Substitutions in a minibinder against a Chloroflexota PAS fold-4 protein

The target was a PAS fold-4 domain-containing protein from Chloroflexota.

Target sequence: MELLPAPRTFAYRIDDHDRITFFNEDWLEFARENDGAHLTPSNVWSRPIWKFISDPETRHLYRLILSRVRSGKTITVHMRCDSPTARRVVELQIAPLPDGSIAFDSRITHEEARAYVALLDARCERSPDVVSVCSWCKKVYVPGEGWFEVEEAIERLHLPDNAPPPQVANMVCYECYRGVIDRLSG

Starting binder sequence: MSRRERIRAYARFLVDRFKEESPGSDVSIDDLVNDFGDIVYDYISEYVELTEDDVRYIRRVVREFLEE

Predicted starting complex, target first:
Amino acid sequence: MELLPAPRTFAYRIDDHDRITFFNEDWLEFARENDGAHLTPSNVWSRPIWKFISDPETRHLYRLILSRVRSGKTITVHMRCDSPTARRVVELQIAPLPDGSIAFDSRITHEEARAYVALLDARCERSPDVVSVCSWCKKVYVPGEGWFEVEEAIERLHLPDNAPPPQVANMVCYECYRGVIDRLSG
Amino acid sequence: MSRRERIRAYARFLVDRFKEESPGSDVSIDDLVNDFGDIVYDYISEYVELTEDDVRYIRRVVREFLEE
């Protein structure tokens, strides 16, 4: 009989060449639960973290974060890690380890159920259209109007319920970009 | 596409999106040039090695688009 579950901490580490060298069990379970089934140890082990971050803005932020962490700082940021049925806030802590590696430790600090959102479901077939989603706050860009929570963005973009959702392009809204930059200034 | 054409295209994309998402922003032009200039640099440098002249060009182009 197991004890009551401890709070989940999703952990991984990279070495001094940015290669992934550690995952804890909670990370693997979380990946499986959230359509990251291709994120198996064999697919991820010893690969550069940069293979898993495709958009230029997120890559830029992580380069800045890693540079600061390698100078000896621990950086804590908050971000959204939504699923099609849940809003999630994650606290991510990034810290240097004595051997020159870096530890990434995250935990869900808030989780709220919501009505199913096909736009965020990786299993859905996609139309040729593209919408932009902030990789940090998970808001969706509405041209000419700004960034909105996904439910409101769907209304403003007039996305039909009975058609495949658009493709998702990740980027970083300027508010989140500045929030991270400001965190690095300490 | 030449490296300078790529610089202009990506700088245009970032600046136009910023202007749409943050109309009336009071963030200084210098801060925006630094922020977007660094992003463009990192993106383009994945494909080609950039010279000091290219870095100055990036920042000049970003400022040009911000001031339009």
């Amino acid at each position: 009989m197991e004890l009551l579950p401890a709070p989940r901490t999703f952990a991984y580490r990279i070495d001094d060449h940015d290669r992934i060298t550690f995952f804890n069990e909670d990370w693997l379970e979380f990946a499986r639960e959230n359509d990251g089934a291709h994120l198996t140890p064999s697919n991820v082990w010893s690969r550069p973290i940069w293979k898993f971050i495709s958009d230029p803005e997120t890559r830029h932020l992580y380069r800045l974060i890693l540079s600061r962490v390698r100078s000896g700082k621990t950086i804590t940021v908050h971000m959204r890690c939504d699923s099609p049925t849940a809003r999630r806030v994650v606290e991510l802590q990034i810290a240097p380890l004595p051997d020159g590696s870096i530890a990434f430790d995250s935990r869900i600090t808030h989780e709220e159920a919501r009505a199913y959102v096909a736009l965020l479901d990786a299993r859905c077939e996609r139309s040729p259209d593209v919408v932009s989603v902030c990789s940090w706050c998970k808001k969706v860009y509405v041209p000419g109007e700004g960034w909105f929570e996904v439910e409101e963005a769907i209304e403003r973009l007039h996305l039909p319920d009975n058609a495949p959702p658009p493709q998702v392009a990740n980027m970083v809204c300027y508010e989140c970009y500045r929030g991270v930059i400001d965190r690095l200034s300490g | 596409m030449s490296r300078r054409e790529r610089i202009r295209a990506y700088a245009r994309f970032l600046v136009d999106r910023f202007k749409e998402e943050s109309p009336g922003s009071d963030v200084s032009i210098d801060d925006l040039v630094n922020d977007f200039g660094d992003i463009v640099y990192d993106y383009i440098s994945e494909y080609v090695e950039l010279t000091e002249d290219d870095v100055r060009y990036i920042r000049r182009v970003v400022r040009e688009f911000l001031e339009e």

All structures and binding effects described here were computed, and only experiments could confirm them.

The first candidate changed binder Asn34 to Asp and was computed to be neutral. Neither side chain made steady contact with the target from this position in the second helix, so the starting design remained the template.

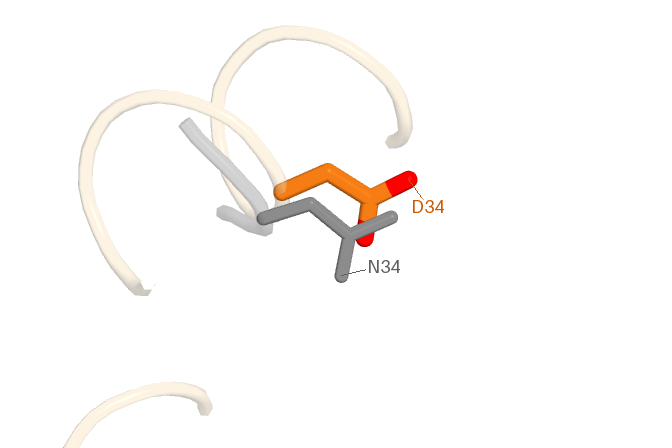
Asn34 to Asp, with the old side chain gray and the new one orange; target residues, blue in other close-ups, are too distant to appear. Dashes in these pictures mark polar contacts in a single prediction; the text goes by what most predictions agree on, which may be fewer bonds.

Lengthening binder Asp35 to Glu was computed to be unfavorable. Glutamate kept the hydrogen bond to target Tyr174, the salt bridge to Arg178 and the packing on Tyr177, but both it and binder Leu32 stopped packing against Tyr174. The extra methylene may have loosened the fit around that ring.

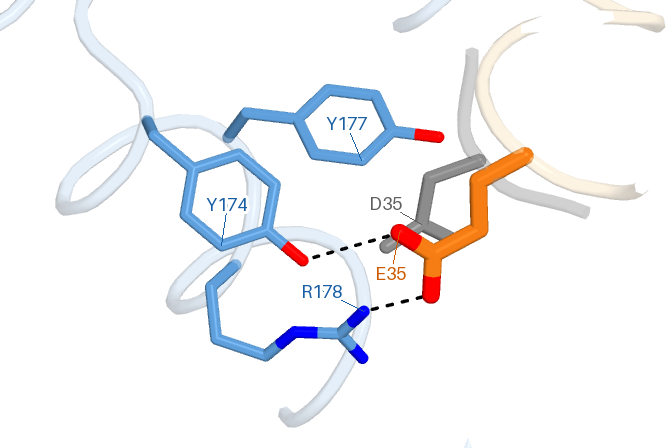
Asp35 to Glu beside target Tyr174, Tyr177 and Arg178.

Binder Arg17 to Gln, in the first helix, was computed to be strongly unfavorable. Arginine had formed a salt bridge with target Glu57, packed on Tyr141 and Met171, and hydrogen-bonded to the Val172 backbone. With the shorter, uncharged glutamine, the binder could not be placed reliably.

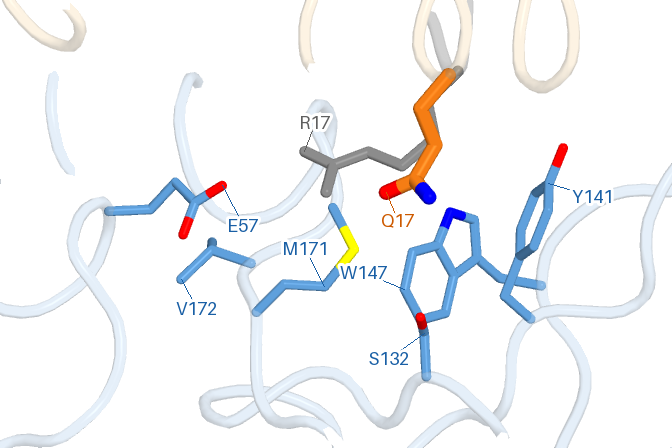
Arg17 to Gln among target Glu57, Tyr141, Met171 and Val172.

Three binder substitutions, Phe13 to Tyr, Glu20 to Gln and Asp38 to Ser, were together computed to be favorable and formed the new template. Ser38 hydrogen-bonded to target His60, which aspartate had only grazed. Gln20 kept a hydrogen bond to target Tyr141 but gave up the packing there and the contacts with Gly144, while Tyr13 sat more loosely on target Met171. Binder Tyr10 also left target Pro56, and binder Asp42 lost its salt bridge to Arg63. No single substitution could be credited.

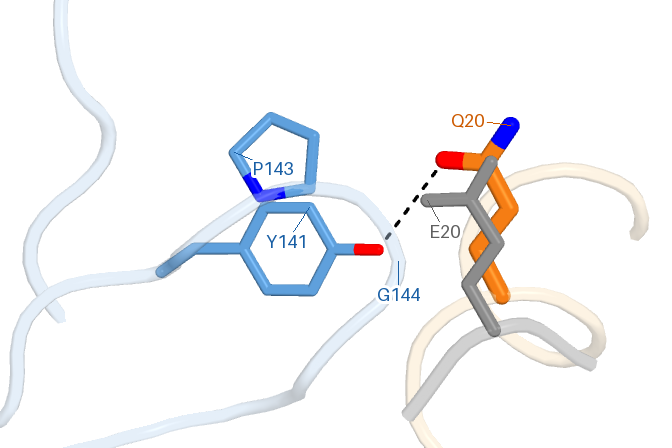
Glu20 to Gln near target Tyr141, Pro143 and Gly144.

Combining binder Arg17 to Gln, Glu21 to Asn and Asp42 to Glu was computed to be strongly unfavorable. No dependable complex emerged. The original residues had engaged target Glu57, Trp147 and His60, respectively, and the earlier result suggested that losing arginine could have been enough.

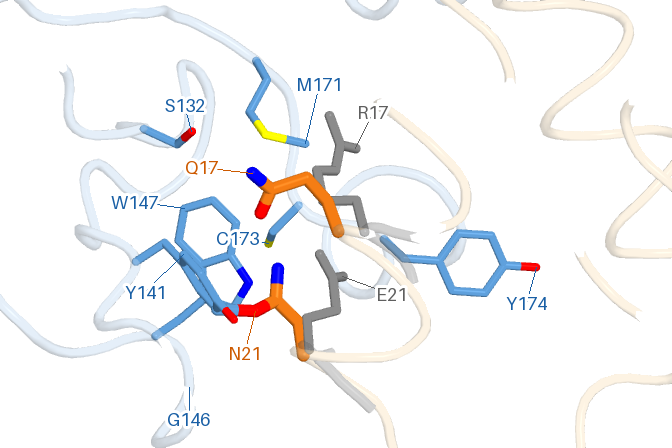
Glu21 to Asn and Arg17 to Gln near target Tyr141, Trp147 and Met171.

For binder Asp42 to Ser, the computed effect was neutral, and the template stayed. Serine preserved the hydrogen bond and packing with target His60 and added a hydrogen bond to Arg63. A small hydroxyl apparently served as well as a carboxylate.

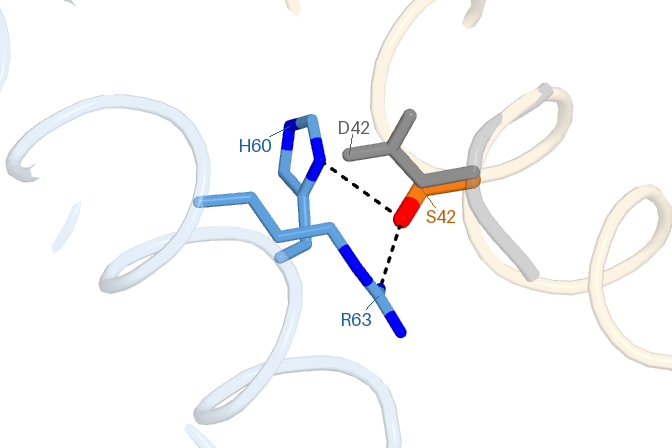
Asp42 to Ser beside target His60 and Arg63.

Binder Glu21 to Gln was computed to be favorable and joined the template. Glutamate had hydrogen-bonded to target Trp147 and the Tyr174 backbone. Glutamine gave up those bonds, kept the packing on Trp147 and added packing on Tyr141, while binder Gln20 switched to a backbone hydrogen bond with Tyr141. A neutral amide may have been easier than a charge to bury against these aromatic rings.

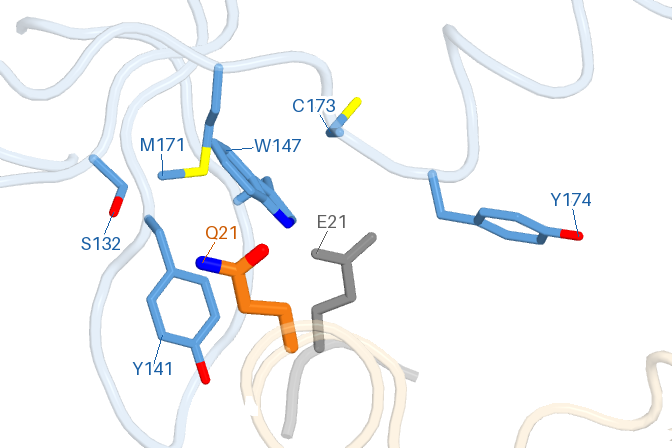
Glu21 to Gln near target Tyr141, Trp147 and Tyr174.

Shrinking binder Phe18 to Val was computed to be strongly unfavorable. Phenylalanine had packed on target Tyr174, whereas valine made no lasting contact. Binder Gln21 also left target Tyr141 and binder Ser38 lost its bond to His60, suggesting a wider shift that new packing on Pro56 and Glu57 did not offset.

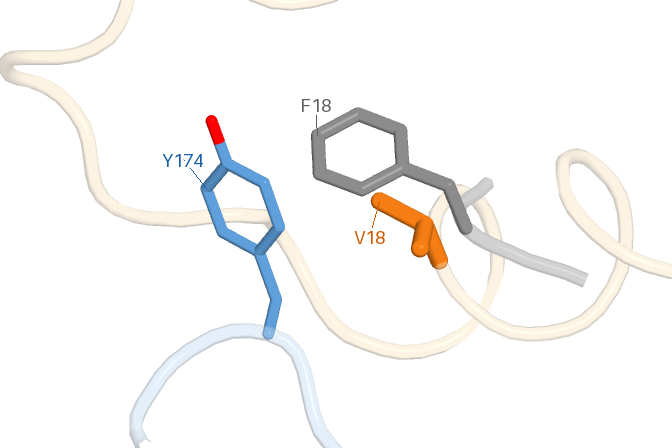
Phe18 to Val beside target Tyr174.

The substitution of binder Ile39 to Thr was computed to be strongly unfavorable. Isoleucine had packed on target His60 and Tyr177. Threonine hydrogen-bonded to both but no longer packed on Tyr177, so the new polar contacts seemed a poor exchange for hydrophobic bulk.

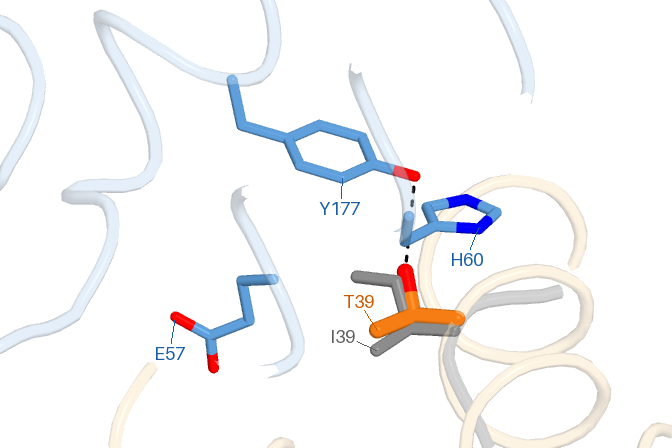
Ile39 to Thr among target Glu57, His60 and Tyr177.

In the loop after the first helix, binder Ser22 to Asn was computed to be favorable and was carried into the template. Both residues only brushed target Tyr174, and the contacts did not explain the gain.

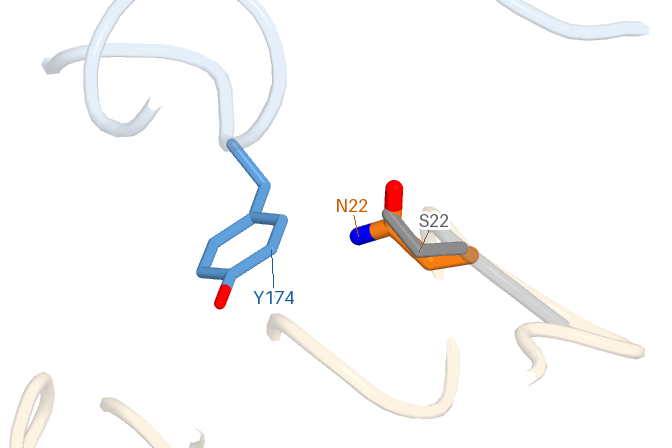
Ser22 to Asn near target Tyr174.

A candidate carrying binder Leu14 to Ile, Leu32 to Thr and Tyr43 to Ser was computed to be strongly unfavorable. The smaller residues at 32 and 43 largely withdrew from target Tyr174 and Pro56, respectively, and binder Ser38 lost its bond to His60. Binder Ile14, Arg17 and Ile39 now packed on Pro56, which suggested a repositioned helical pair, though the cause could not be isolated.

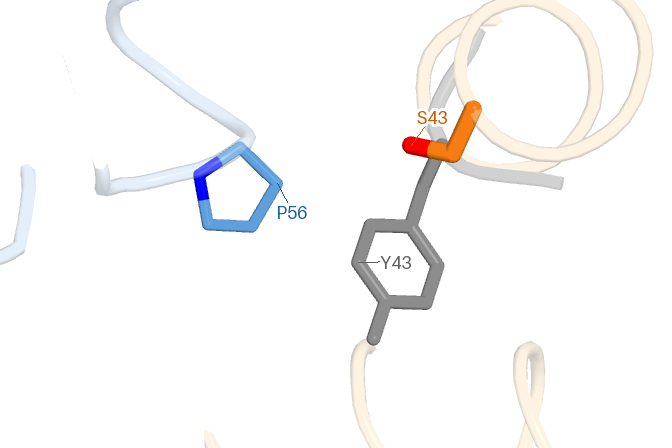
Tyr43 to Ser beside target Pro56.

Changing binder Asp35 to Tyr, Ile39 to Val and Asp42 to Asn together was computed to be strongly unfavorable. Tyr35 packed on target His60 and Tyr177 but lacked aspartate's bonds to Tyr174 and Arg178. Val39 traded target Tyr177 for Pro56 and Glu57, while Asn42 kept a hydrogen bond to His60. Binder Phe36 also left Tyr174, so the second helix may have slipped from that ring.

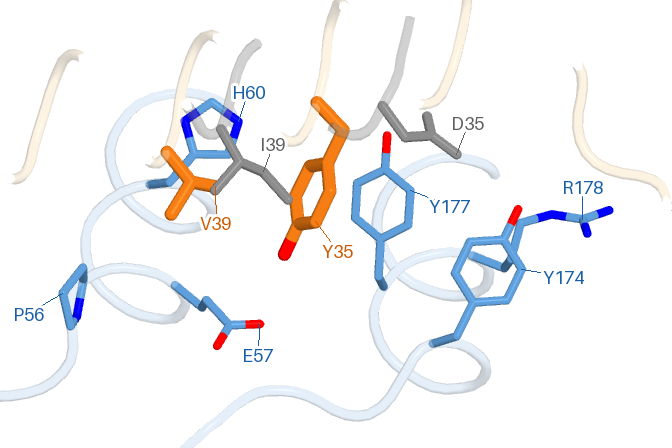
Asp35 to Tyr and Ile39 to Val near target His60, Tyr174, Tyr177 and Arg178.

Binder Phe18 to Met was computed to be unfavorable. Methionine still packed on target Tyr174, and binder Arg17 regained a hydrogen bond to the Val172 backbone. The penalty was milder than with valine, suggesting that reach helped but a flat, rigid ring fitted better.

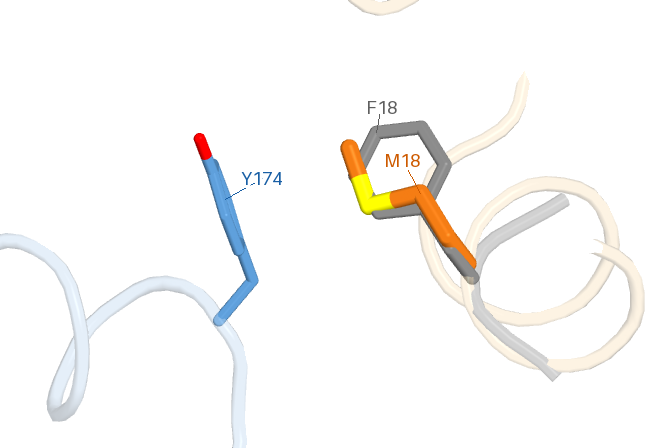
Phe18 to Met beside target Tyr174.

The combination of binder Gln20 to Arg, Val27 to Thr and Asn34 to Asp was computed to be neutral and was not kept. Arg20 retained the backbone hydrogen bond with target Tyr141, Thr27 packed on Tyr174 as the similarly shaped valine had, and position 34 remained out of contact.

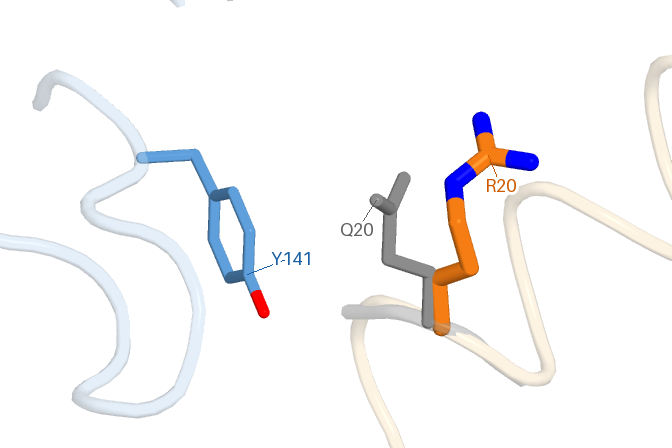
Gln20 to Arg near target Tyr141.

On this template, binder Arg17 to Gln alone was computed to be unfavorable, though less so than in the starting design. Glutamine kept the packing on target Met171, joined by binder Gln21, but lost the salt bridge to Glu57. That charge pair was probably arginine's distinctive contribution.

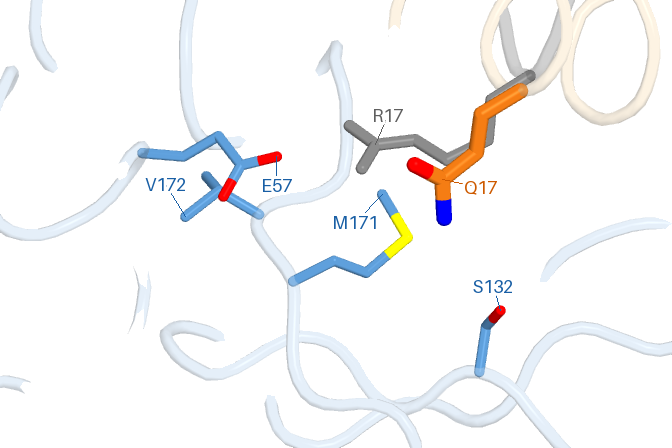
Arg17 to Gln among target Glu57, Met171 and Val172.

The computed effect of binder Val27 to Ser was neutral, leaving the template unchanged. Valine had packed on target Tyr174 from the loop and serine scarcely reached it, so this contact appeared dispensable.

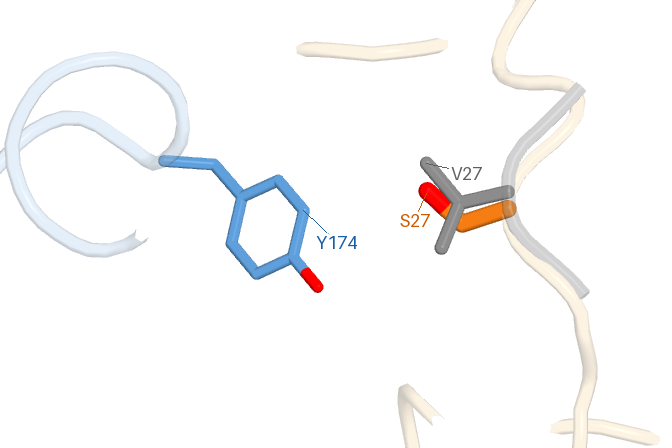
Val27 to Ser beside target Tyr174.

Binder Arg17 to Ala, Leu32 to Phe and Glu46 to Lys were jointly computed to be strongly unfavorable. No reliable binding arrangement was found. Alanine could not pair with target Glu57, phenylalanine added bulk where leucine had packed on Tyr174, and lysine put a positive charge where glutamate had bridged target Arg59 and Arg63. Any of these could have contributed.

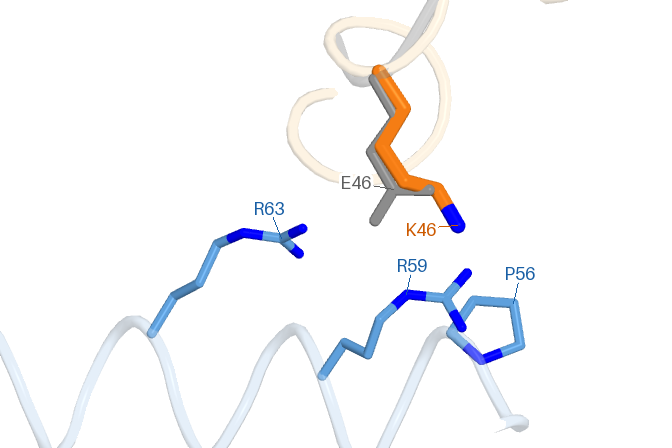
Glu46 to Lys, laid onto the template's pose, near target Pro56, Arg59 and Arg63.

Placing isoleucine at three binder positions, Phe18 to Ile, Asn22 to Ile and Tyr43 to Ile, was computed to be strongly unfavorable. Ile18 packed on target Tyr174 and also Met171, Ile22 remained marginal, and Ile43 still met Pro56. However, binder Arg17 lost its salt bridge to target Glu57, and binder Gln20 and Gln21 lost their contacts with Tyr141. The first helix seemed to have shifted, and new contacts from binder Tyr10, Tyr13 and Asp16 did not compensate.

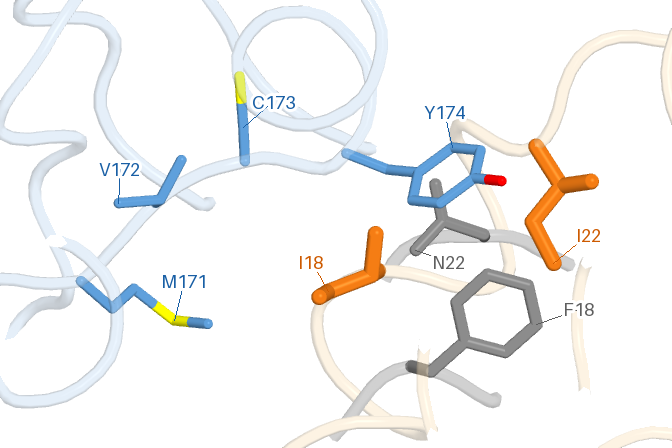
Phe18 to Ile and Asn22 to Ile near target Met171 and Tyr174.

The best design overall carried Phe13 to Tyr, Glu20 to Gln, Glu21 to Gln, Ser22 to Asn and Asp38 to Ser. It was computed to be far more favorable than the start, with a confidently modelled interface in which binder Gln21 also hydrogen-bonded to target Ser132.

Final binder sequence: MSRRERIRAYARYLVDRFKQQNPGSDVSIDDLVNDFGSIVYDYISEYVELTEDDVRYIRRVVREFLEE

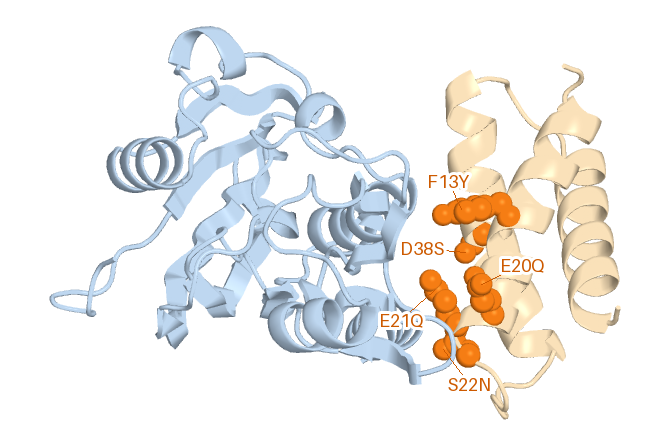
The final complex, with the target pale blue, the binder pale orange and side chains that differ from the start as orange spheres.

The predictions favored a binder that enclosed target Tyr174, with an aromatic ring at binder position 18, supported by Leu32 and Phe36. A short acid at binder position 35 suited target Tyr174 and Arg178, and hydrophobic Ile39 suited His60 and Tyr177. On the first helix, they favored Arg17 paired with target Glu57 and neutral Gln21 against Tyr141 and Trp147. Binder Ser38 at target His60, Tyr43 on Pro56 and Glu46 facing Arg59 and Arg63 completed the interface, although none was tested alone. Asn22 was preferred to serine for reasons that remained unclear.

Binder positions 27, 34 and 42 tolerated the polar replacements tried singly, and position 20 accepted arginine in a combination. The changes to avoid, on these predictions, were removing the charge at 17, replacing the ring at 18, lengthening the acid at 35 and making 39 small and polar, even when doing so added hydrogen bonds.